Side-chain requirements of a nanobody directed at a Sulfobacillus dehydratase

A protein surface that mixes charged, polar and nonpolar groups poses an awkward chemical problem. A binder must cover the nonpolar parts closely while giving each polar group it buries a partner to replace the lost water. The surface in question belonged to 4a-hydroxytetrahydrobiopterin dehydratase from Sulfobacillus, and the binder was a nanobody, which presents three variable loops, CDR1 to CDR3.

Target sequence: MRLSQDKVVTELQHMPGWEWVSPGAIRKEFVFADFTGSVQFVGRTVHPANAMGHHPDIDIRYNRVLITLTTHDEGGVTAKDLELAQKLDLLE

Starting nanobody: EVQLQASGGGLVQAGGSLRLSCAASGSLPSNYIMAWYRQSPGKERELVAKSRNKYALYADSVKGRFTISNDAAKNTVDLQMNSLKPEDTAVYYCNASWVYKSGDHRTKIDVWGQGTQVTVSS

All structures were computed, as was every judgement of whether a mutation strengthened, weakened or maintained binding; nothing was measured. Residues are numbered sequentially along each chain, not by an antibody scheme. Mutations always refer to the binder, and each variant was built on and compared with the running best. At first this was the starting nanobody, which could not be placed on the target with confidence.

(1) The mutation p.Leu57Tyr exchanged a CDR2 leucine, which had no assignable contacts, for a larger aromatic residue. It was predicted to leave the binder holding the target less tightly. The variant also lacked a reliable pose, so the loss could not be traced to any interaction.

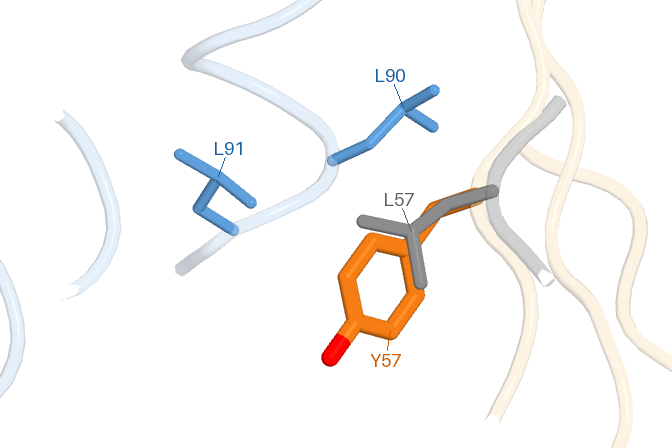
The p.Leu57Tyr site beside target Leu90 and Leu91, with the old side chain in gray, the new one in orange and target residues in blue. Throughout, dashed lines are the polar contacts of just the one model drawn; the text follows the consensus of the predictions, so the two can differ.

(2) In p.Tyr55Leu, a CDR2 tyrosine with no established partner gave up its ring and hydroxyl. The predicted interface was worse than that of the running best. Placement remained uncertain, leaving only the suggestion that an aliphatic chain was a poor substitute for tyrosine here.

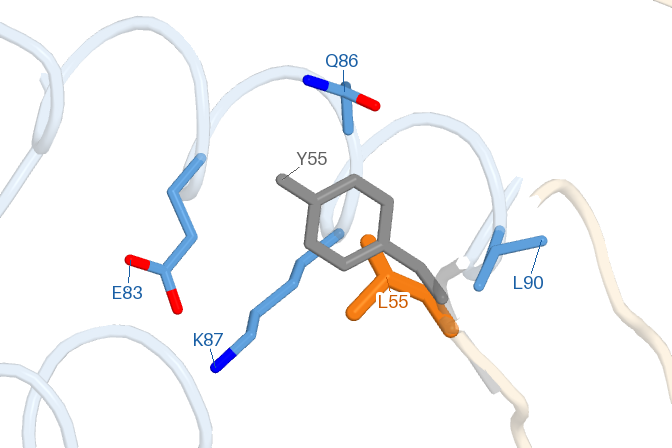
The p.Tyr55Leu site with target Glu83, Gln86, Lys87 and Leu90.

(3) The same tyrosine was replaced by a long, cationic side chain in p.Tyr55Arg. Introduced into this binder, the mutation was a predicted setback. No trustworthy pose emerged, but as both leucine and arginine fell short, the aromatic ring may have mattered.

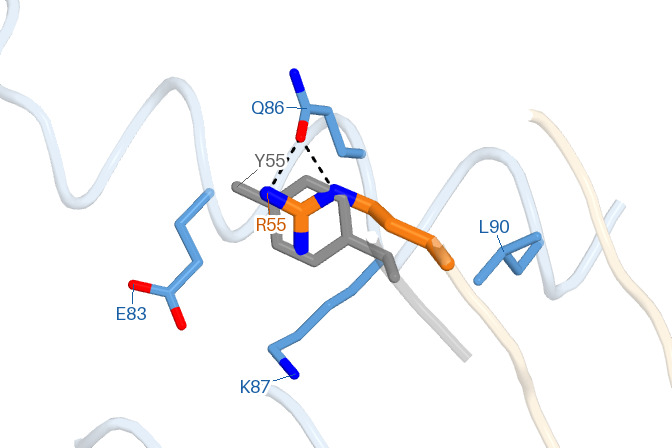
The p.Tyr55Arg site with target Glu83, Gln86, Lys87 and Leu90.

(4) The mutation p.Lys54Asn shortened and neutralised a CDR2 residue whose contacts were undefined. Predicted binding afterwards was essentially unchanged. With the complex still unresolved, this said little about the value of the charge, and the lysine stayed.

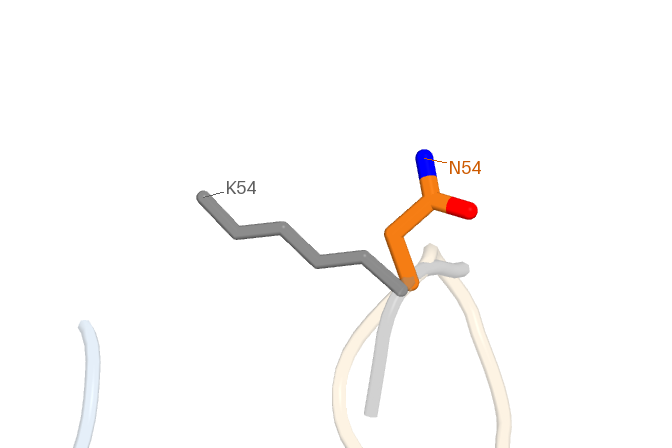
The p.Lys54Asn site, with no target residue near enough to be drawn.

(5) In CDR1, p.Ile33Val trimmed one carbon from an isoleucine with no known partner. The binder was predicted to bind less tightly as a result. Reduced nonpolar reach was a possible cause, although there was no dependable pose in which to check it.

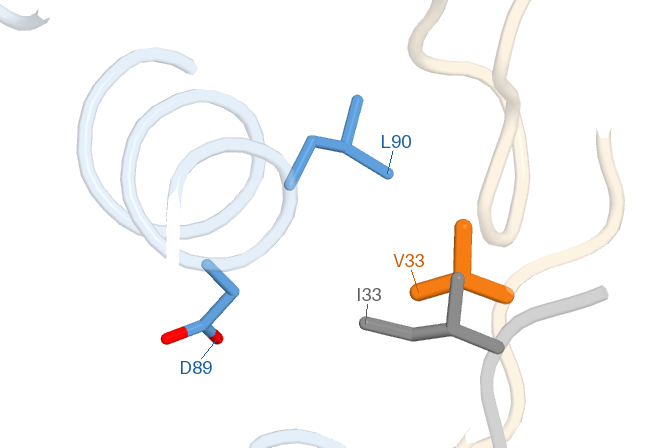
The p.Ile33Val site with target Asp89 and Leu90.

(6) The mutation p.Val99Tyr put an aromatic ring in place of a CDR3 valine that likewise had no defined contacts. The modelled interface was about as good as that of the running best. The extra bulk did not settle the binder on the target, and it was not retained.

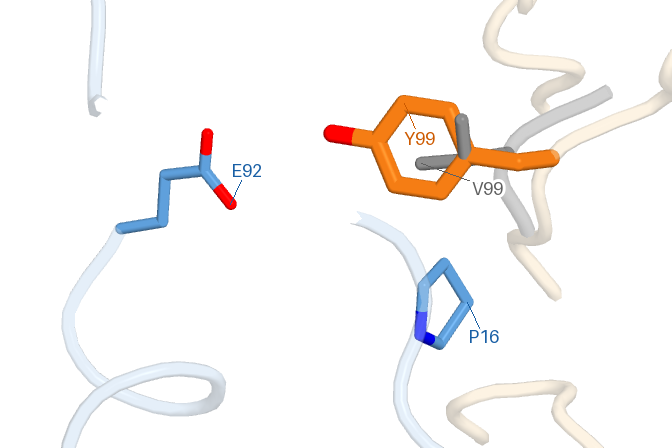
The p.Val99Tyr site with target Pro16 and Glu92, the old binder overlaid on the new pose.

(7) In p.Ala56Leu, a small CDR2 residue without assigned contacts was enlarged. In this binder the change was computed to be detrimental. Leucine may have crowded the loop, but the position of the variant was too uncertain to show this.

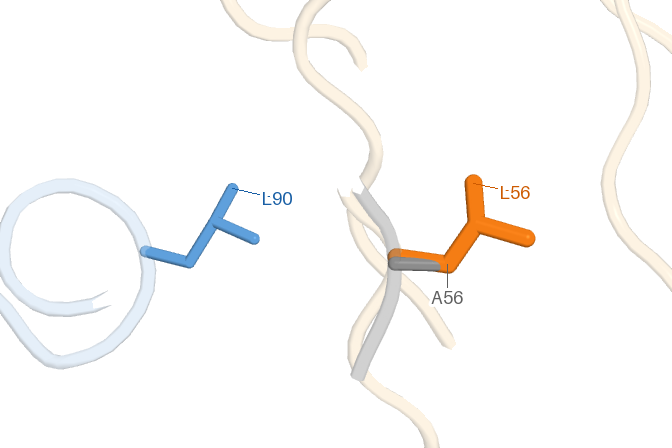
The p.Ala56Leu site with target Leu90.

(8) The mutation p.Val99Ala cut the same CDR3 valine back to a methyl group. Binding was, tentatively, unchanged in the prediction. The pose stayed doubtful, and since tyrosine had been equally neutral, size at position 99 seemed unimportant in this background. Valine was kept.

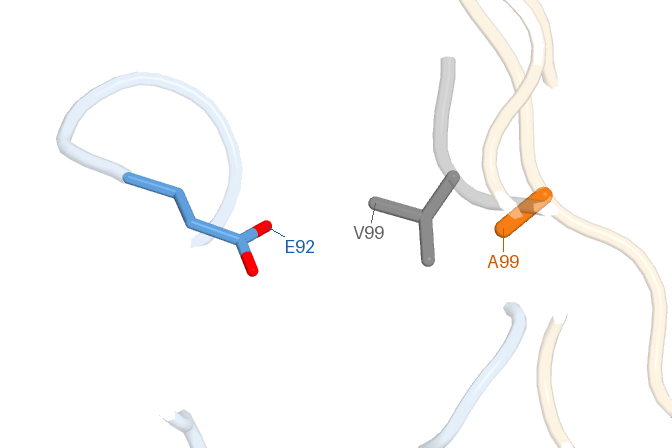
The p.Val99Ala site with target Glu92.

(9) In p.Asn31Phe, a polar CDR1 residue with no established contacts became a hydrophobic aromatic one. This was predicted to leave the binder holding the target about as tightly as before. Phe31 did lie against target Pro16, a common pairing of rings, but that contact brought no net predicted gain and the mutation was not adopted.

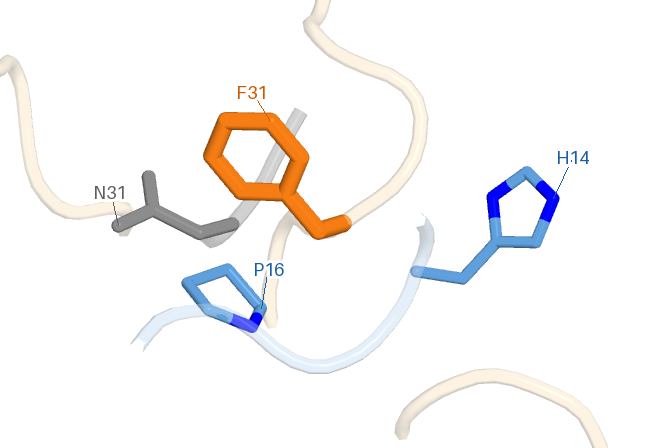
The p.Asn31Phe site with target His14 and Pro16.

(10) The variant p.Asn31Ile + p.Tyr55Leu placed aliphatic residues in both CDR1 and CDR2, where neither original residue had a defined partner. Its predicted interface was poorer than that of the running best, and it had no credible pose. Because p.Tyr55Leu had been unfavorable alone, it could have accounted for the result, and the effect of Ile31 remained unknown.

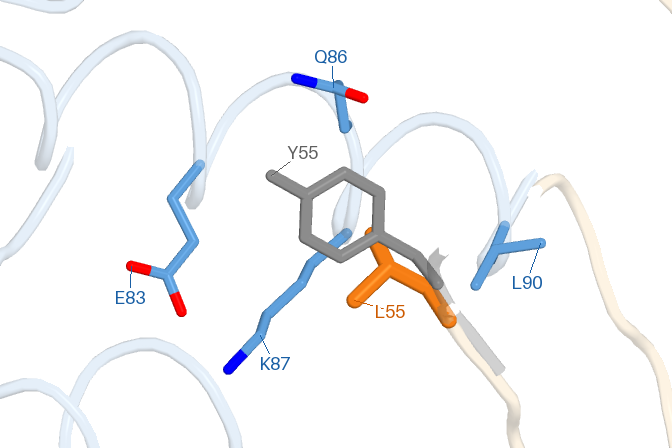
The p.Tyr55Leu site of the double variant with target Glu83, Gln86, Lys87 and Leu90.

(11) The mutation p.Arg52Thr replaced a long, charged CDR2 residue, also without assignable contacts, with a short, branched alcohol. Introduced into this binder, it was a large predicted improvement, and the variant became the running best. The nanobody now took up a defined pose, in which Thr52 hydrogen-bonded to target Gln86 and rested against both Gln86 and Leu90. Threonine offers a hydroxyl for the amide and a methyl group for the leucine, and its compactness probably let CDR2 approach this helix more closely than arginine had allowed.

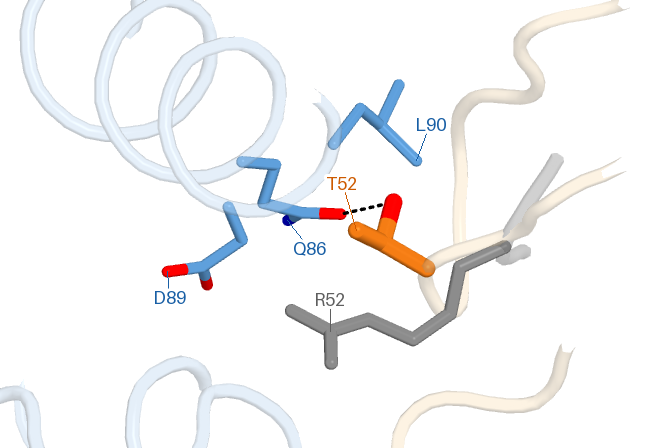
The p.Arg52Thr site with target Gln86, Asp89 and Leu90.

(12) The variant p.Leu57Thr + p.Arg106Val altered a CDR2 leucine that lay against target Leu90 and a CDR3 arginine that formed a salt bridge with target Glu19. Predicted binding improved, and both mutations were carried forward. Thr57 still touched Leu90, while Val106 lay against target Glu29 and Val31 and made a backbone hydrogen bond to Arg64. Binder Lys108 gained contact with target Glu92. In exchange, the Arg106 salt bridge disappeared, along with hydrogen bonds from binder Ser30 to target Gln13 and His14 and from binder Asn31 to Gln13. Closer seating of CDR3 on the target's strands may have outweighed these losses, but neither mutation was tested alone.

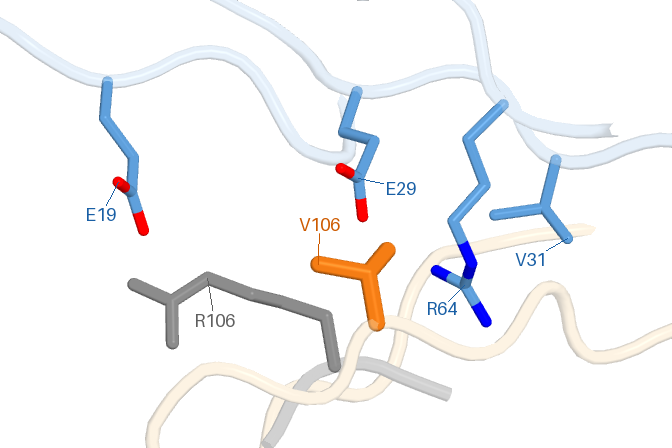
The p.Arg106Val site of the double variant with target Glu19, Glu29, Val31 and Arg64.

(13) In p.Ile33Ala + p.Val106Pro, the residues replaced were Ile33, which touched target Pro16 and Asp89, and Val106, with its contacts to target Glu29, Val31 and Arg64. The pair was computed to leave the binder holding the target far less tightly. The pose shifted, and Ala33 had no persistent contact. Pro106 lay against target Val31 and Arg64, with a backbone hydrogen bond to Asn63 instead. Shortening residue 33 may have removed needed packing, in line with the earlier valine result, while proline restricts the backbone and lacks an amide hydrogen. The two effects could not be separated.

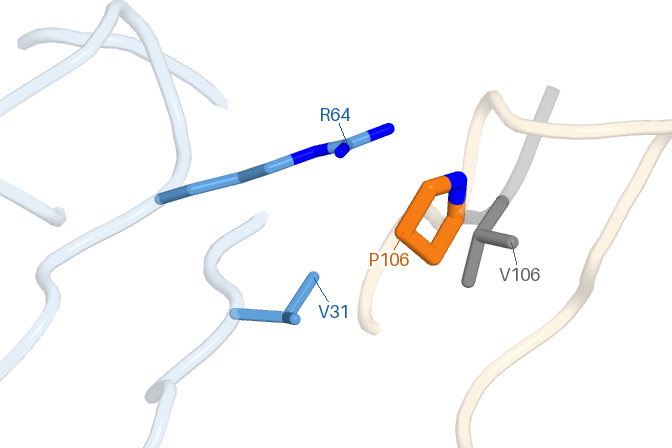
The p.Val106Pro site of the double variant with target Val31 and Arg64, the old binder overlaid on the new pose.

(14) The mutation p.Tyr32Ile replaced a CDR1 tyrosine that only grazed target Pro16. The predicted interface was much worse than that of the running best, and the binder could no longer be placed reliably. So marginal a contact did not explain the loss; the ring may instead have supported the shape of CDR1.

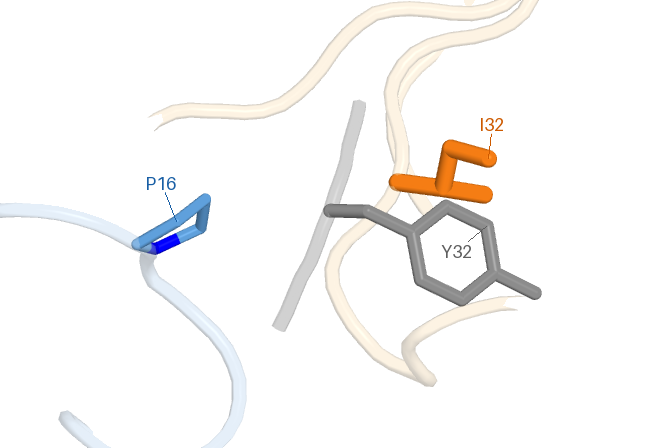
The p.Tyr32Ile site with target Pro16.

(15) In p.Ser51Lys, a small CDR2 residue in glancing contact with target Leu90 became long and positively charged. In this binder, that was a severe predicted setback. The defined pose was lost, perhaps because lysine could not be accommodated beside Thr52 without disturbing the loop or bringing charge close to the target's leucine.

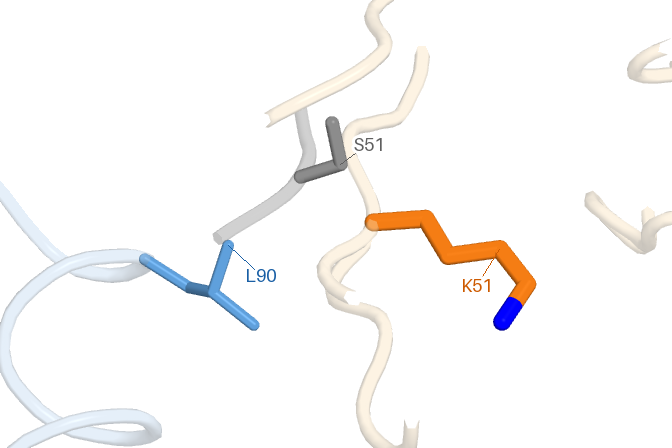
The p.Ser51Lys site with target Leu90.

(16) The mutation p.Asn31Trp introduced the largest side chain where asparagine lay against target Gln13, His14 and Pro16. Predicted binding afterwards was sharply reduced. Trp31 hydrogen-bonded to the backbone of His14 and touched His14, Pro16 and Asp89, but no longer Gln13. These contacts did not in themselves explain the decline. The indole may have hindered the seating of CDR1, a cost that phenylalanine need not have shown in the earlier, poorly placed background.

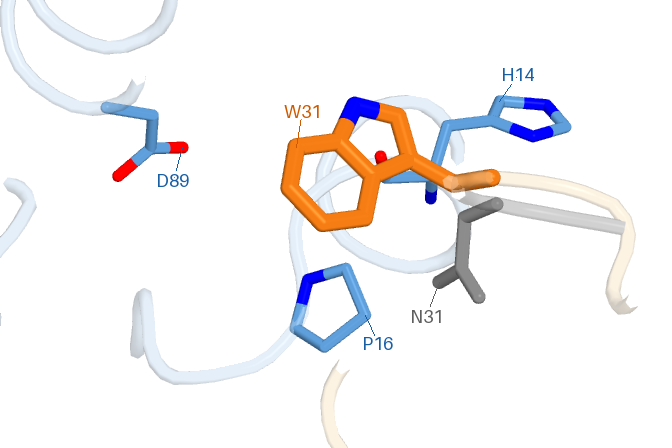
The p.Asn31Trp site with target His14, Pro16 and Asp89, the old binder overlaid on the new pose.

(17) In p.Asn31Ala, the same asparagine, adjoining target Gln13, His14 and Pro16, was reduced to a methyl group. The binder was predicted to bind more tightly, and this variant became the running best. Ala31 fitted against target His14, Met15 and Pro16. Its main-chain hydrogen bond with Gln13 was restored, as was the bond from binder Ser30 to the Gln13 backbone. A small side chain presumably let the two main chains come close enough to pair.

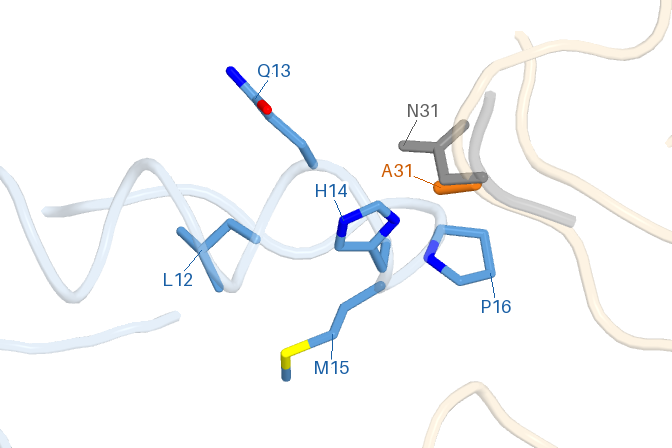
The p.Asn31Ala site with target Leu12, Gln13, His14, Met15 and Pro16.

(18) The variant p.Lys50Pro + p.Thr52Asp changed two CDR2 residues. Lys50 had lain against target Leu90 and hydrogen-bonded to the backbone of Glu92, while Thr52 had engaged Gln86 and Leu90. The modelled interface was far poorer than that of the running best, and no reliable pose remained. Proline could not supply the lysine's hydrogen bond and may have distorted the backbone, whereas aspartate would have put negative charge near target Asp89 and Leu90. Either mutation could have been responsible.

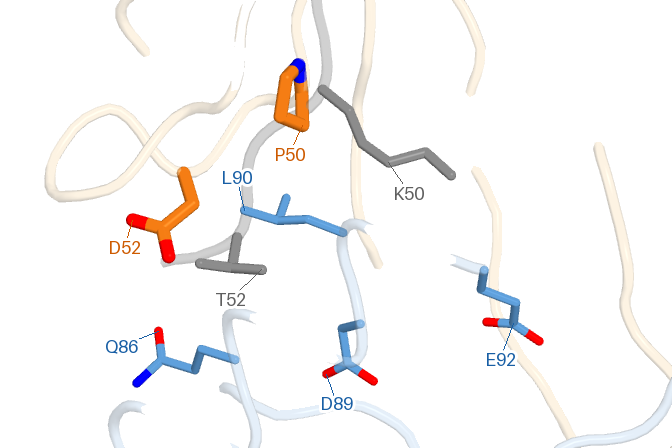
The p.Lys50Pro + p.Thr52Asp sites with target Gln86, Asp89, Leu90 and Glu92, the variant overlaid on the earlier design's pose.

The best design overall was variant 17, carrying p.Asn31Ala + p.Arg52Thr + p.Leu57Thr + p.Arg106Val. It was predicted to bind far better than the starting nanobody, with a confidently modelled interface.

Final nanobody: EVQLQASGGGLVQAGGSLRLSCAASGSLPSAYIMAWYRQSPGKERELVAKSTNKYATYADSVKGRFTISNDAAKNTVDLQMNSLKPEDTAVYYCNASWVYKSGDHVTKIDVWGQGTQVTVSS

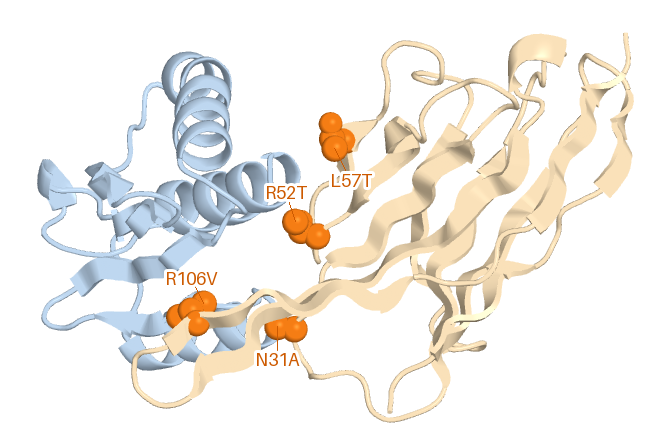
The final complex, with the target in pale blue, the binder in pale orange and side chains differing from the start as orange spheres.

Taken together, the predictions favored close approach to the target helix bearing Gln86 and Leu90. The clearest preference was for a compact, uncharged residue at binder position 52, where threonine met both. Binder Lys50 and Thr57 also covered Leu90, and the aromatic Tyr55 lay along target Glu83, Gln86 and Lys87. At the target segment from Gln13 to Pro16, the models favored a small residue at position 31, allowing main-chain hydrogen bonding, together with a full-length isoleucine at 33 and tyrosine at 32. In CDR3, Val99 touched target Pro16 and Gly17, and the nonpolar Val106 met Glu29, Val31 and Arg64, although it was favored only jointly with Thr57. Binder Lys54, Lys101 and Lys108 formed salt bridges with target Glu11, Glu19 and Glu92, respectively, but their individual worth in this pose was untested.

The predictions argued against long cationic residues at 51 and 52, tryptophan at 31, leucine at 56, tyrosine at 57, shortening residue 33, and removing the ring at 32 or 55. They also disfavored proline at 50 combined with aspartate at 52, and proline at 106 combined with alanine at 33. The preferences at 55 and 56, and that against tyrosine at 57, were the least secure, since they came from complexes without a settled pose.